The target is cytosolic fructose-1,6-bisphosphatase from flowering plants (Mesangiospermae).

Target sequence: MMCSVSPNRTCRYCVVFDPLDGSSNIDCGVSIGTIFGIYMVKDKDNVSLDDVLQPGKHMVAAGYCMYGSSCTLVLSTGNGVNGFTLDPSLGEFILTHPDIKIPKRGKLYSVNEGNAKNWDTPTAKFVEKCKFPKDGSSPKSLRYIGSMVADVHRTLLYGGIFLYPADKKSPNGKLRVLYEVFPMSFLMEQAGGQAFTGEQRALDLVPTKIHQRSPVFLGSYDDVEEIIALYAAEEKKA

Starting nanobody, numbered sequentially along the chain: QVQLVETGGGLVQPGGSLRLSCTASGFTSSNSNRTWYRQAPGKQRELVAVIPSLSDYANYTDSVRGRFTISRDNTKNMVYLQMNSLKPEDTAVYYCNVFLGDSWGQGTQVTVSS

Here is the predicted structure of the unmutated complex.
Amino acid sequence: MMCSVSPNRTCRYCVVFDPLDGSSNIDCGVSIGTIFGIYMVKDKDNVSLDDVLQPGKHMVAAGYCMYGSSCTLVLSTGNGVNGFTLDPSLGEFILTHPDIKIPKRGKLYSVNEGNAKNWDTPTAKFVEKCKFPKDGSSPKSLRYIGSMVADVHRTLLYGGIFLYPADKKSPNGKLRVLYEVFPMSFLMEQAGGQAFTGEQRALDLVPTKIHQRSPVFLGSYDDVEEIIALYAAEEKKA
Amino acid sequence: QVQLVETGGGLVQPGGSLRLSCTASGFTSSNSNRTWYRQAPGKQRELVAVIPSLSDYANYTDSVRGRFTISRDNTKNMVYLQMNSLKPEDTAVYYCNVFLGDSWGQGTQVTVSS
Repeated sequence: MMCSVSPNRTCRYCVVFDPLDGSSNIDCGVSIGTIFGIYMVKDKDNVSLDDVLQPGKHMVAAGYCMYGSSCTLVLSTGNGVNGFTLDPSLGEFILTHPDIKIPKRGKLYSVNEGNAKNWDTPTAKFVEKCKFPKDGSSPKSLRYIGSMVADVHRTLLYGGIFLYPADKKSPNGKLRVLYEVFPMSFLMEQAGGQAFTGEQRALDLVPTKIHQRSPVFLGSYDDVEEIIALYAAEEKKA
Repeated sequence: QVQLVETGGGLVQPGGSLRLSCTASGFTSSNSNRTWYRQAPGKQRELVAVIPSLSDYANYTDSVRGRFTISRDNTKNMVYLQMNSLKPEDTAVYYCNVFLGDSWGQGTQVTVSS
């Protein structure tokens, strides 16, 4: 994964990007994509890693480009979230999804259920509630493509929650903070959702390494609030 | 439709201070990136300051860093630019906007002259 600065005589922006997220799926035709986040440079004459090793809330823009049967660009410049589709005959992106807002609560959850043995208690309780709600509500449906850009894109449009928790082999999770967690969390918040790491608001995290990892729980505001509450309740028992 | 009104400009001596204000209506979200730009006569409009949508951590162009401070009051949908230690080269019309916005107000004139 690469972190790069757009070169010019007055370098104003730093772009952090994952050029091909989900590339393990490229040969089987599952959607993959490019994920990016953009910071402003503090000192154009002294650009350094410190310009990108910042909380995600300092970004001025973020987005992803998803490659499937068509090319979809989802972008926020800090004024909500818009979706564009590439028209190959024009060679231009057409605004097809203006002002995307995630539903406040959704009917879907997205997690690798194959890791269930390794989940912490709040994650396990949350997923149990999704399957077997005790309040008379309908169970959530599982959707998990295994390509983050695709799972998050569906979550953004239809609502619900995407979970990539820590496990015993990856105590800090597997997703990359700068070019996976931060851009997707930025988009969720701009669309009216939330993003949480299991410890804090995802965009408040202060990275110290370019390739740093974090767990993430993102999606519809009320769905994420429920797992925040479960983490808070578990902390009080300790 | 977004409407932007800049106020607080005026004539000051070098080393002086001014505080610019920006009111917005027609609603960009309270969580929008907020910006100040300036345009000197015969020059292109240039970015001066940005305050991100999701934090109060501001960024500034080099020529104003340490002298200017952007801030906002989201409850009133207001953005401010505190300009200290003003120099003649700060003379321009100042505009507020959202980041990469294409609707512009009339701006407010700042003139720094002895």

All structures and binding outcomes here were computed from models of the complex, and none was measured.

## Design 1: S53->K

The binder's S53, in CDR2, rested against target G78 and hydrogen-bonded to target Q190. The predicted effect of S53->K was weaker binding than in the starting design, which remained the current lead. The variant had no reliable modelled position on the target. Lysine is much longer than serine and probably could not reproduce its short-range hydrogen bond.

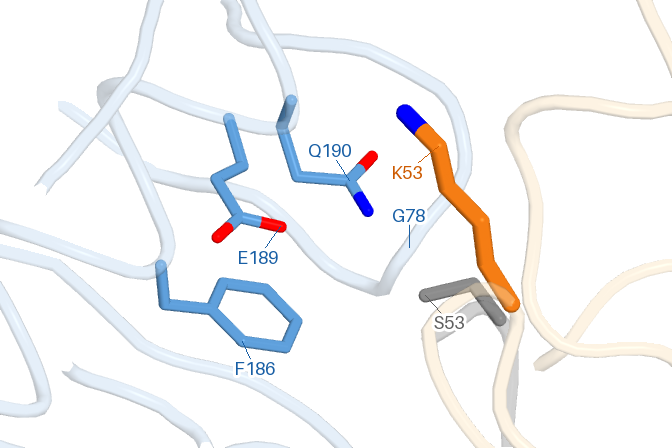
S53->K near target G78, F186, E189 and Q190, with the old side chain gray, the new one orange and target residues blue. Each close-up shows one of several predicted models, with close polar atoms joined by dashes; a bond that most other predictions lack is treated as absent in the text.

## Design 2: S32->P

In CDR1, the binder's S32 formed a hydrogen bond with target N79. Predicted binding strength for the S32->P variant was higher than for the current lead, and the mutation was carried forward. Proline gave up the hydrogen bond but packed against N79, as did binder S29. Because proline restricts the backbone, it may have held the loop in a shape that suited this surface.

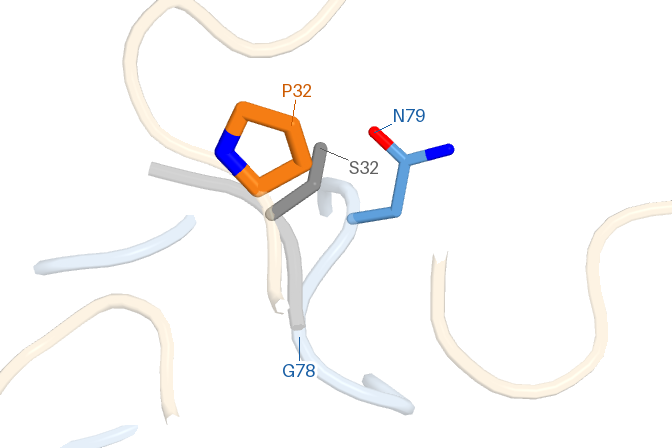
S32->P beside target G78 and N79.

## Design 3: L54->K

The binder's L54, in CDR2, lay against target K57 and F186. With L54->K, predicted binding got much worse. The model could not settle on a placement for this variant. Leucine suits an aromatic ring and the hydrocarbon stem of a lysine, whereas the new residue probably brought an unwelcome positive charge close to target K57.

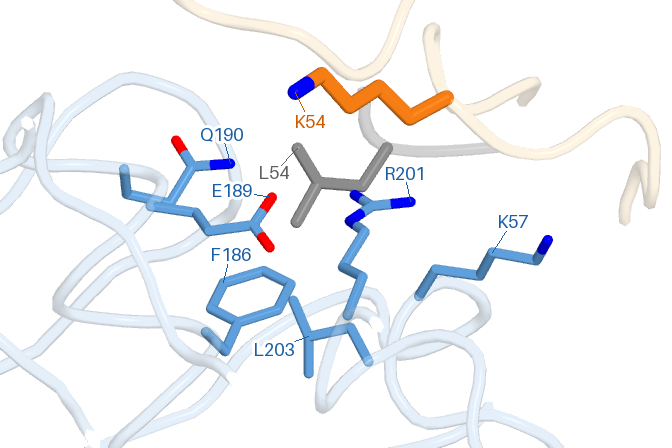
L54->K, laid onto the earlier design's pose, among target K57, F186, E189, Q190, R201 and L203.

## Design 4: P32->R and S55->D

Binder P32 packed against target N79, while binder S55 in CDR2 touched target K57 and hydrogen-bonded to its backbone. Once both mutations were made, the modelled interaction was severely undermined. No dependable arrangement of the complex emerged. Arginine would remove proline's rigidity, and aspartate cannot donate a hydrogen bond as serine does, but neither was tested alone, so either could have been responsible.

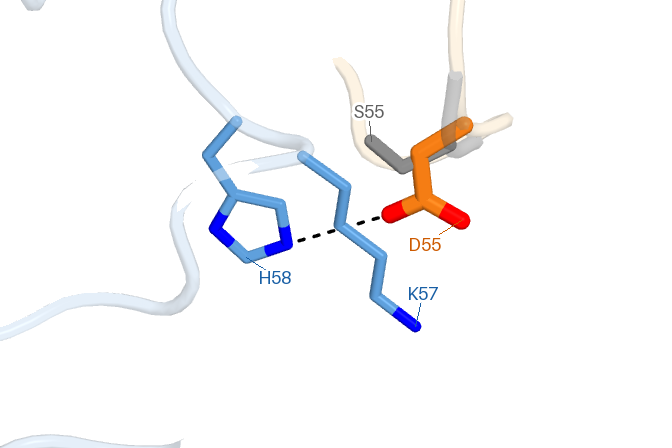
S55->D next to target K57 and H58.

## Design 5: N33->D and L54->R

The binder's N33, in CDR1, hydrogen-bonded to the backbone of target V60 and T77. It also packed on target G78 and shared a backbone-to-backbone hydrogen bond with it. Binder L54 contacted target K57 and F186.

The expected effect of N33->D with L54->R was far weaker binding. The variant's position was too uncertain to read contacts from. Arginine may have repeated the difficulty of lysine at 54, and aspartate may have sat poorly near backbone oxygens, but the two effects could not be separated.

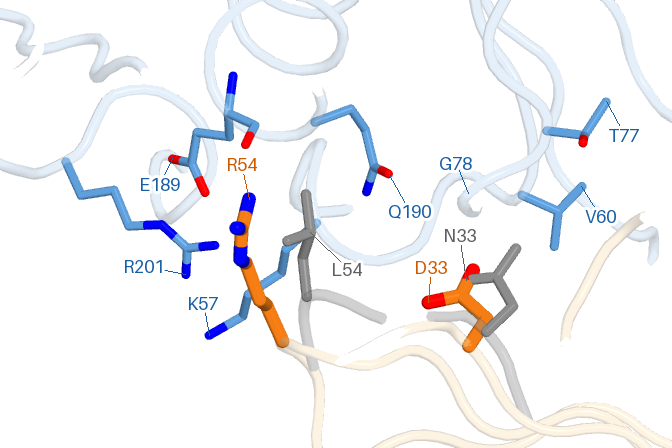
N33->D and L54->R, laid onto the earlier design's pose, with target K57, V60, T77, G78, E189, Q190 and R201.

## Design 6: Y57->P

In CDR2, the binder's Y57 leaned on target H58. Computed binding strength for the Y57->P variant was far below that of the current lead. No convincing binding mode was found. Proline removed the aromatic ring and may also have distorted the backbone, a reminder that its usefulness depends on the local shape of the chain.

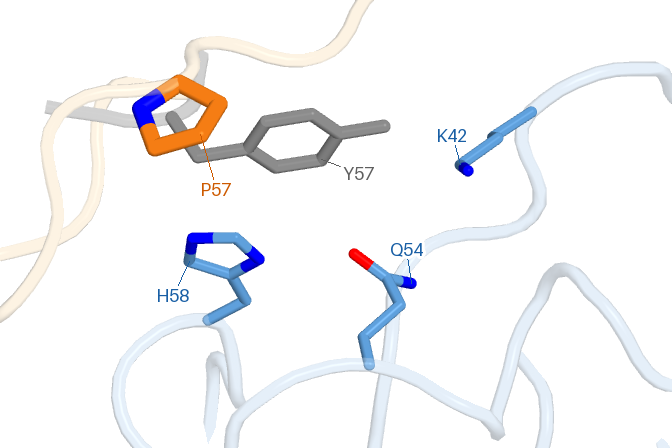
Y57->P near target K42, Q54 and H58.

## Design 7: S53->W

Binder S53 supplied a hydrogen bond to target Q190 in the current lead. With S53->W, binding was predicted to get much worse. The nanobody could not be placed with confidence. Tryptophan, the largest side chain, probably did not fit a space suited to serine.

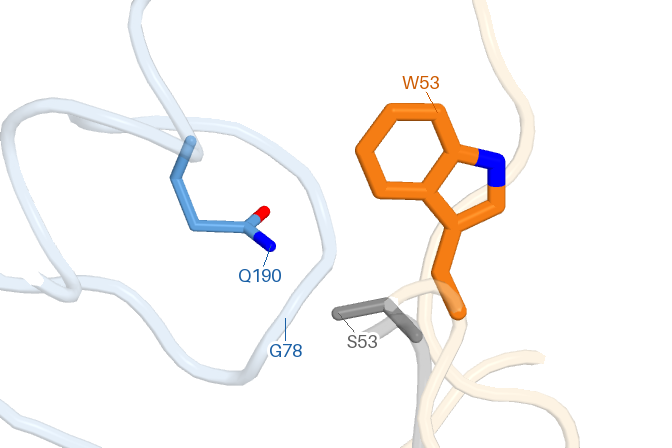
S53->W beside target G78 and Q190.

## Design 8: L54->F and F99->Y

Binder L54 packed against target K57 and F186, and binder F99 in CDR3 against target Y13, V60 and T77. Once L54->F and F99->Y were made, the predicted interaction was greatly weakened. The model gave no trustworthy pose. A rigid ring at 54 or an extra hydroxyl at 99 could each disturb close packing, and this design alone could not distinguish them.

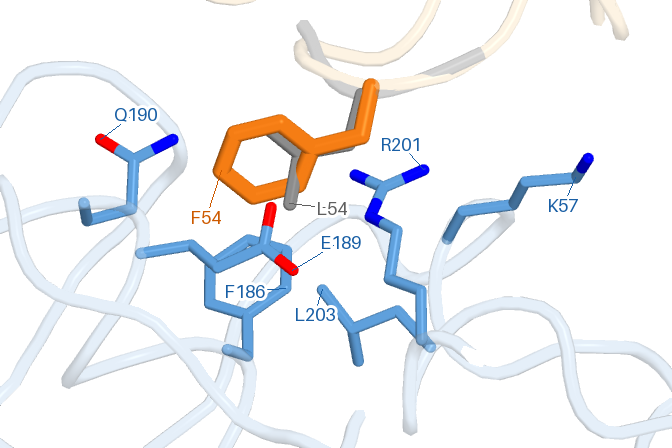
L54->F among target K57, F186, E189, Q190, R201 and L203.

## Design 9: V50->T

The binder's V50, in CDR2, touched target M40. The modelled effect of V50->T was weaker binding. The variant's placement was uncertain. Threonine has nearly the shape of valine but replaces a methyl with a hydroxyl, which suggests that the contact with methionine favored a nonpolar partner.

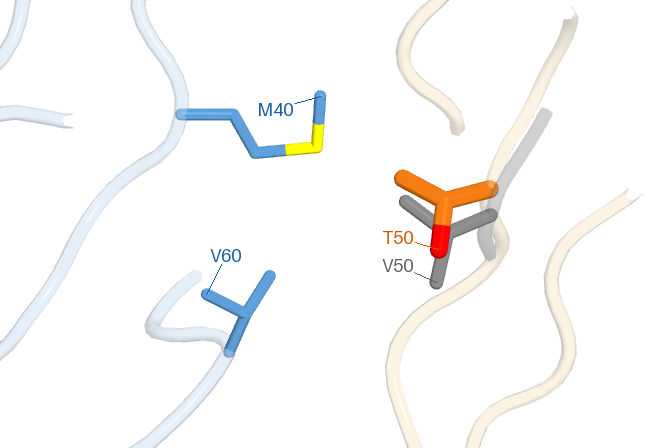
V50->T near target M40 and V60.

## Design 10: F99->Y

Here the binder's F99, which sat against target Y13, V60 and T77, was mutated alone. Predicted binding strength for F99->Y was lower than for the current lead. Again no reliable pose emerged. The added hydroxyl may have been crowded or buried without a partner. The loss was smaller than in design 8, suggesting that L54->F had added a penalty there.

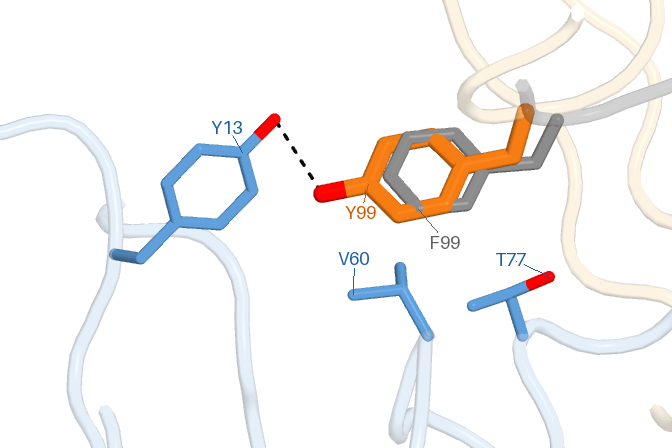
F99->Y facing target Y13, V60 and T77.

## Design 11: L54->N and Y57->F

Binder L54 lay on target K57 and F186, and binder Y57 on target H58. With L54->N and Y57->F together, modelled binding got much worse. The complex had no well-defined arrangement. Asparagine made a hydrophobic contact polar, while phenylalanine kept the ring at 57. The first looked the more disruptive change, though this pair could not establish that.

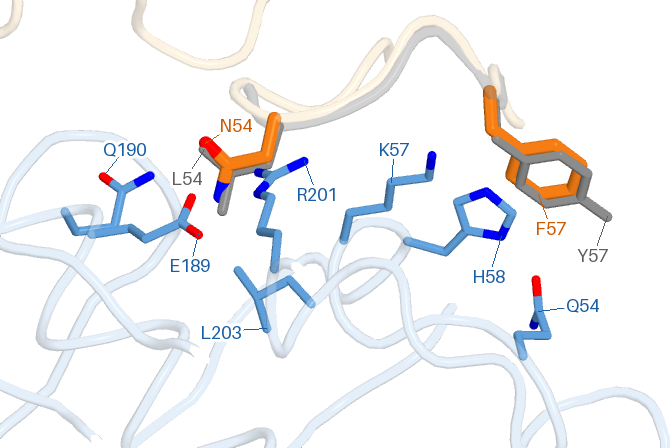
L54->N and Y57->F with target Q54, K57, H58, E189, Q190, R201 and L203.

## Design 12: S53->R

The current lead still used binder S53 to hydrogen-bond with target Q190. Once S53->R was made, the computed interaction was badly undermined. No credible placement was obtained. Arginine can donate several hydrogen bonds, but like lysine and tryptophan it was probably too large for this site.

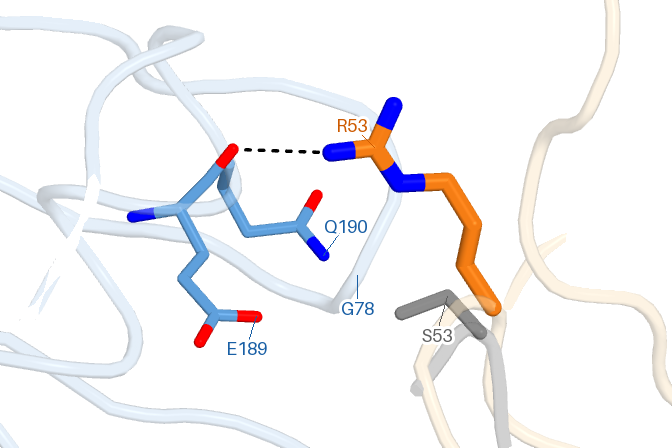
S53->R near target G78, E189 and Q190.

## Design 13: N33->T

Binder N33 hydrogen-bonded to the backbone of target V60, T77 and G78, and also packed on G78. The predicted effect of N33->T was stronger binding, and this design, which retained P32, became the current lead.

Threonine kept only the backbone-to-backbone hydrogen bond with G78, so the contacts did not explain the gain. Its branched side chain may have steadied the loop. Evidently the model did not require asparagine's side-chain hydrogen bonds.

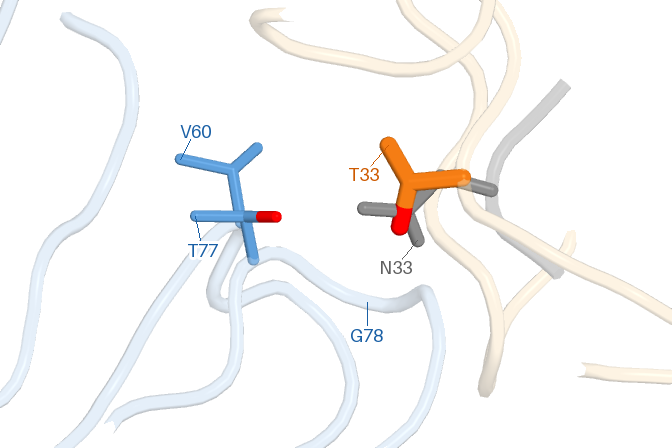
N33->T beside target V60, T77 and G78.

## Design 14: S53->G

In the current lead, binder S53 touched target G78 and hydrogen-bonded to target Q190. Predicted binding strength for the S53->G variant was far lower. Glycine made no consistent contact with the target. Elsewhere, binder D62 gained packing and a salt bridge with target K44, and binder V98 touched target N79, without making up the loss.

Since both larger and smaller residues fared worse, serine probably offered the right combination of compact size and a well-placed hydroxyl.

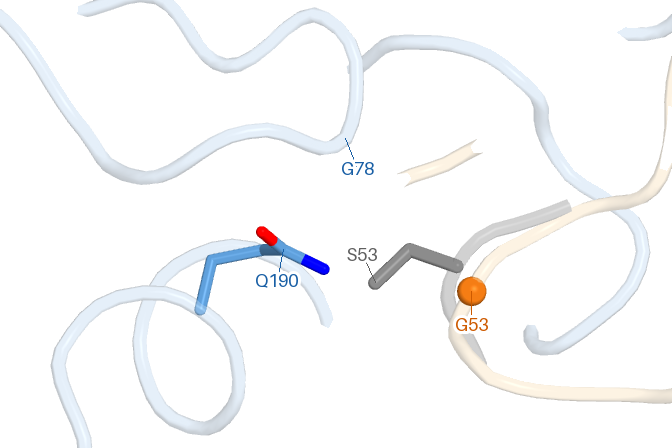
S53->G near target G78 and Q190.

## Design 15: L54->N

This time the binder's L54, packed on target K57 and F186, was changed to asparagine alone. With L54->N, binding was predicted to get much worse. Asparagine only grazed target K57, E189 and R201, and the F186 contact disappeared. Binder S29 lost a backbone hydrogen bond to target N79. Binder T33 gained packing on target G78 and binder D62 was no longer near the like-charged target D45, but these did not compensate.

Losing leucine's hydrophobic packing was the probable cause, and this mutation could have sufficed to explain design 11.

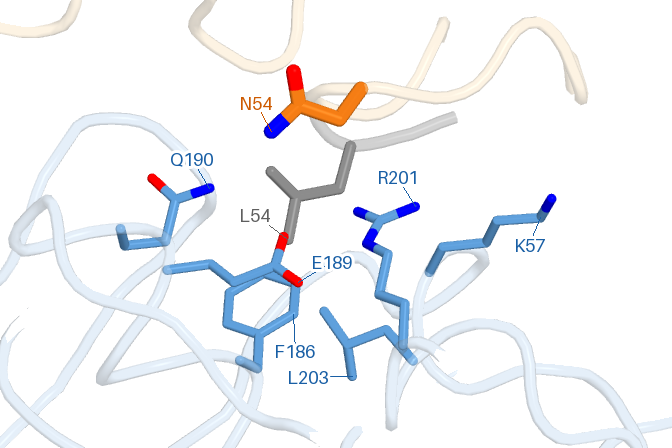
L54->N among target K57, F186, E189, Q190, R201 and L203.

## Design 16: V50->I and P52->L

In CDR2, binder V50 contacted target M40 and binder P52 contacted target H58. Once V50->I and P52->L were made, the predicted interaction was strengthened, and both were kept.

I50 still packed on M40, while L52 reached target V60 as well as H58. Binder T33 gained packing on target G78, and binder L54 added a contact with target E189 and a backbone hydrogen bond to target R201. The larger nonpolar side chains probably filled the interface more completely, although neither mutation could be credited individually.

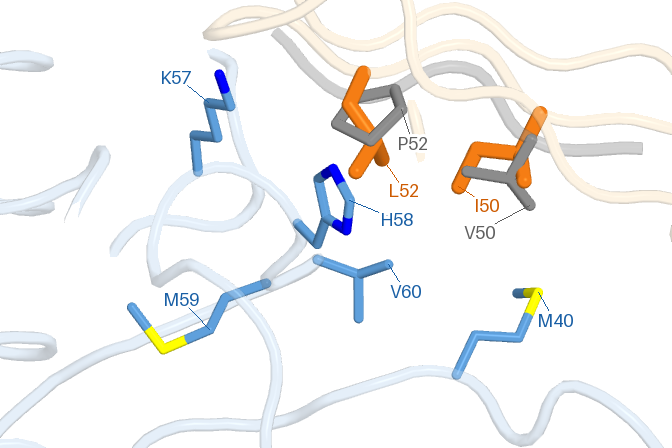
V50->I and P52->L against target M40, K57, H58, M59 and V60.

## What the predictions favor

The best design overall was design 16, carrying S32->P, N33->T, V50->I and P52->L. Its interface was modelled with confidence, and its predicted binding was far stronger than that of the starting nanobody.

Final sequence: QVQLVETGGGLVQPGGSLRLSCTASGFTSSNPTRTWYRQAPGKQRELVAIILSLSDYANYTDSVRGRFTISRDNTKNMVYLQMNSLKPEDTAVYYCNVFLGDSWGQGTQVTVSS

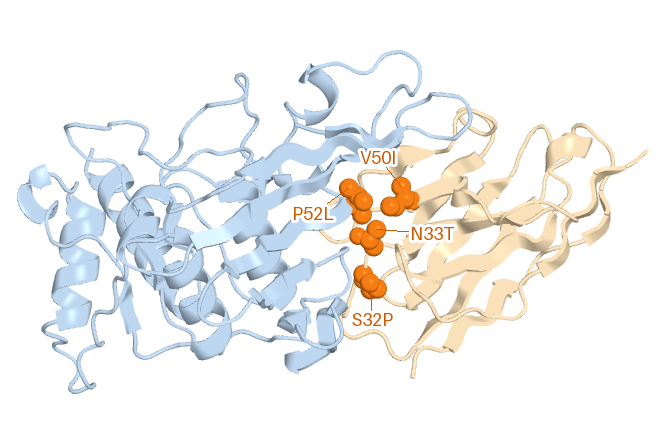
The whole final complex, with the target pale blue, the binder pale orange and side chains that differ from the start shown as orange spheres.

The predictions favored a binder whose CDR2 laid aliphatic side chains on the target: I50 on target M40, L52 on target H58 and V60, and L54 on target K57 and F186. Between these, binder position 53 needed a small polar serine to reach target Q190. Binder S55 at the backbone of target K57 and binder Y57 on target H58 completed this region, though S55 was never changed alone.

In CDR1, the models preferred proline at 32 and threonine at 33 against target G78 and N79, with binder T28 and S29 adding hydrogen bonds to N79. In CDR3, they preferred phenylalanine at 99 against target Y13, V60 and T77.

They disfavored long, bulky or absent side chains at binder position 53, charged or polar ones at 54 and probably an aromatic ring there too, proline at 57, and an added hydroxyl at 50 or 99. Every design that introduced a charged residue was predicted to bind less well, so close nonpolar packing around a few well-placed hydrogen bonds was the pattern this surface favored.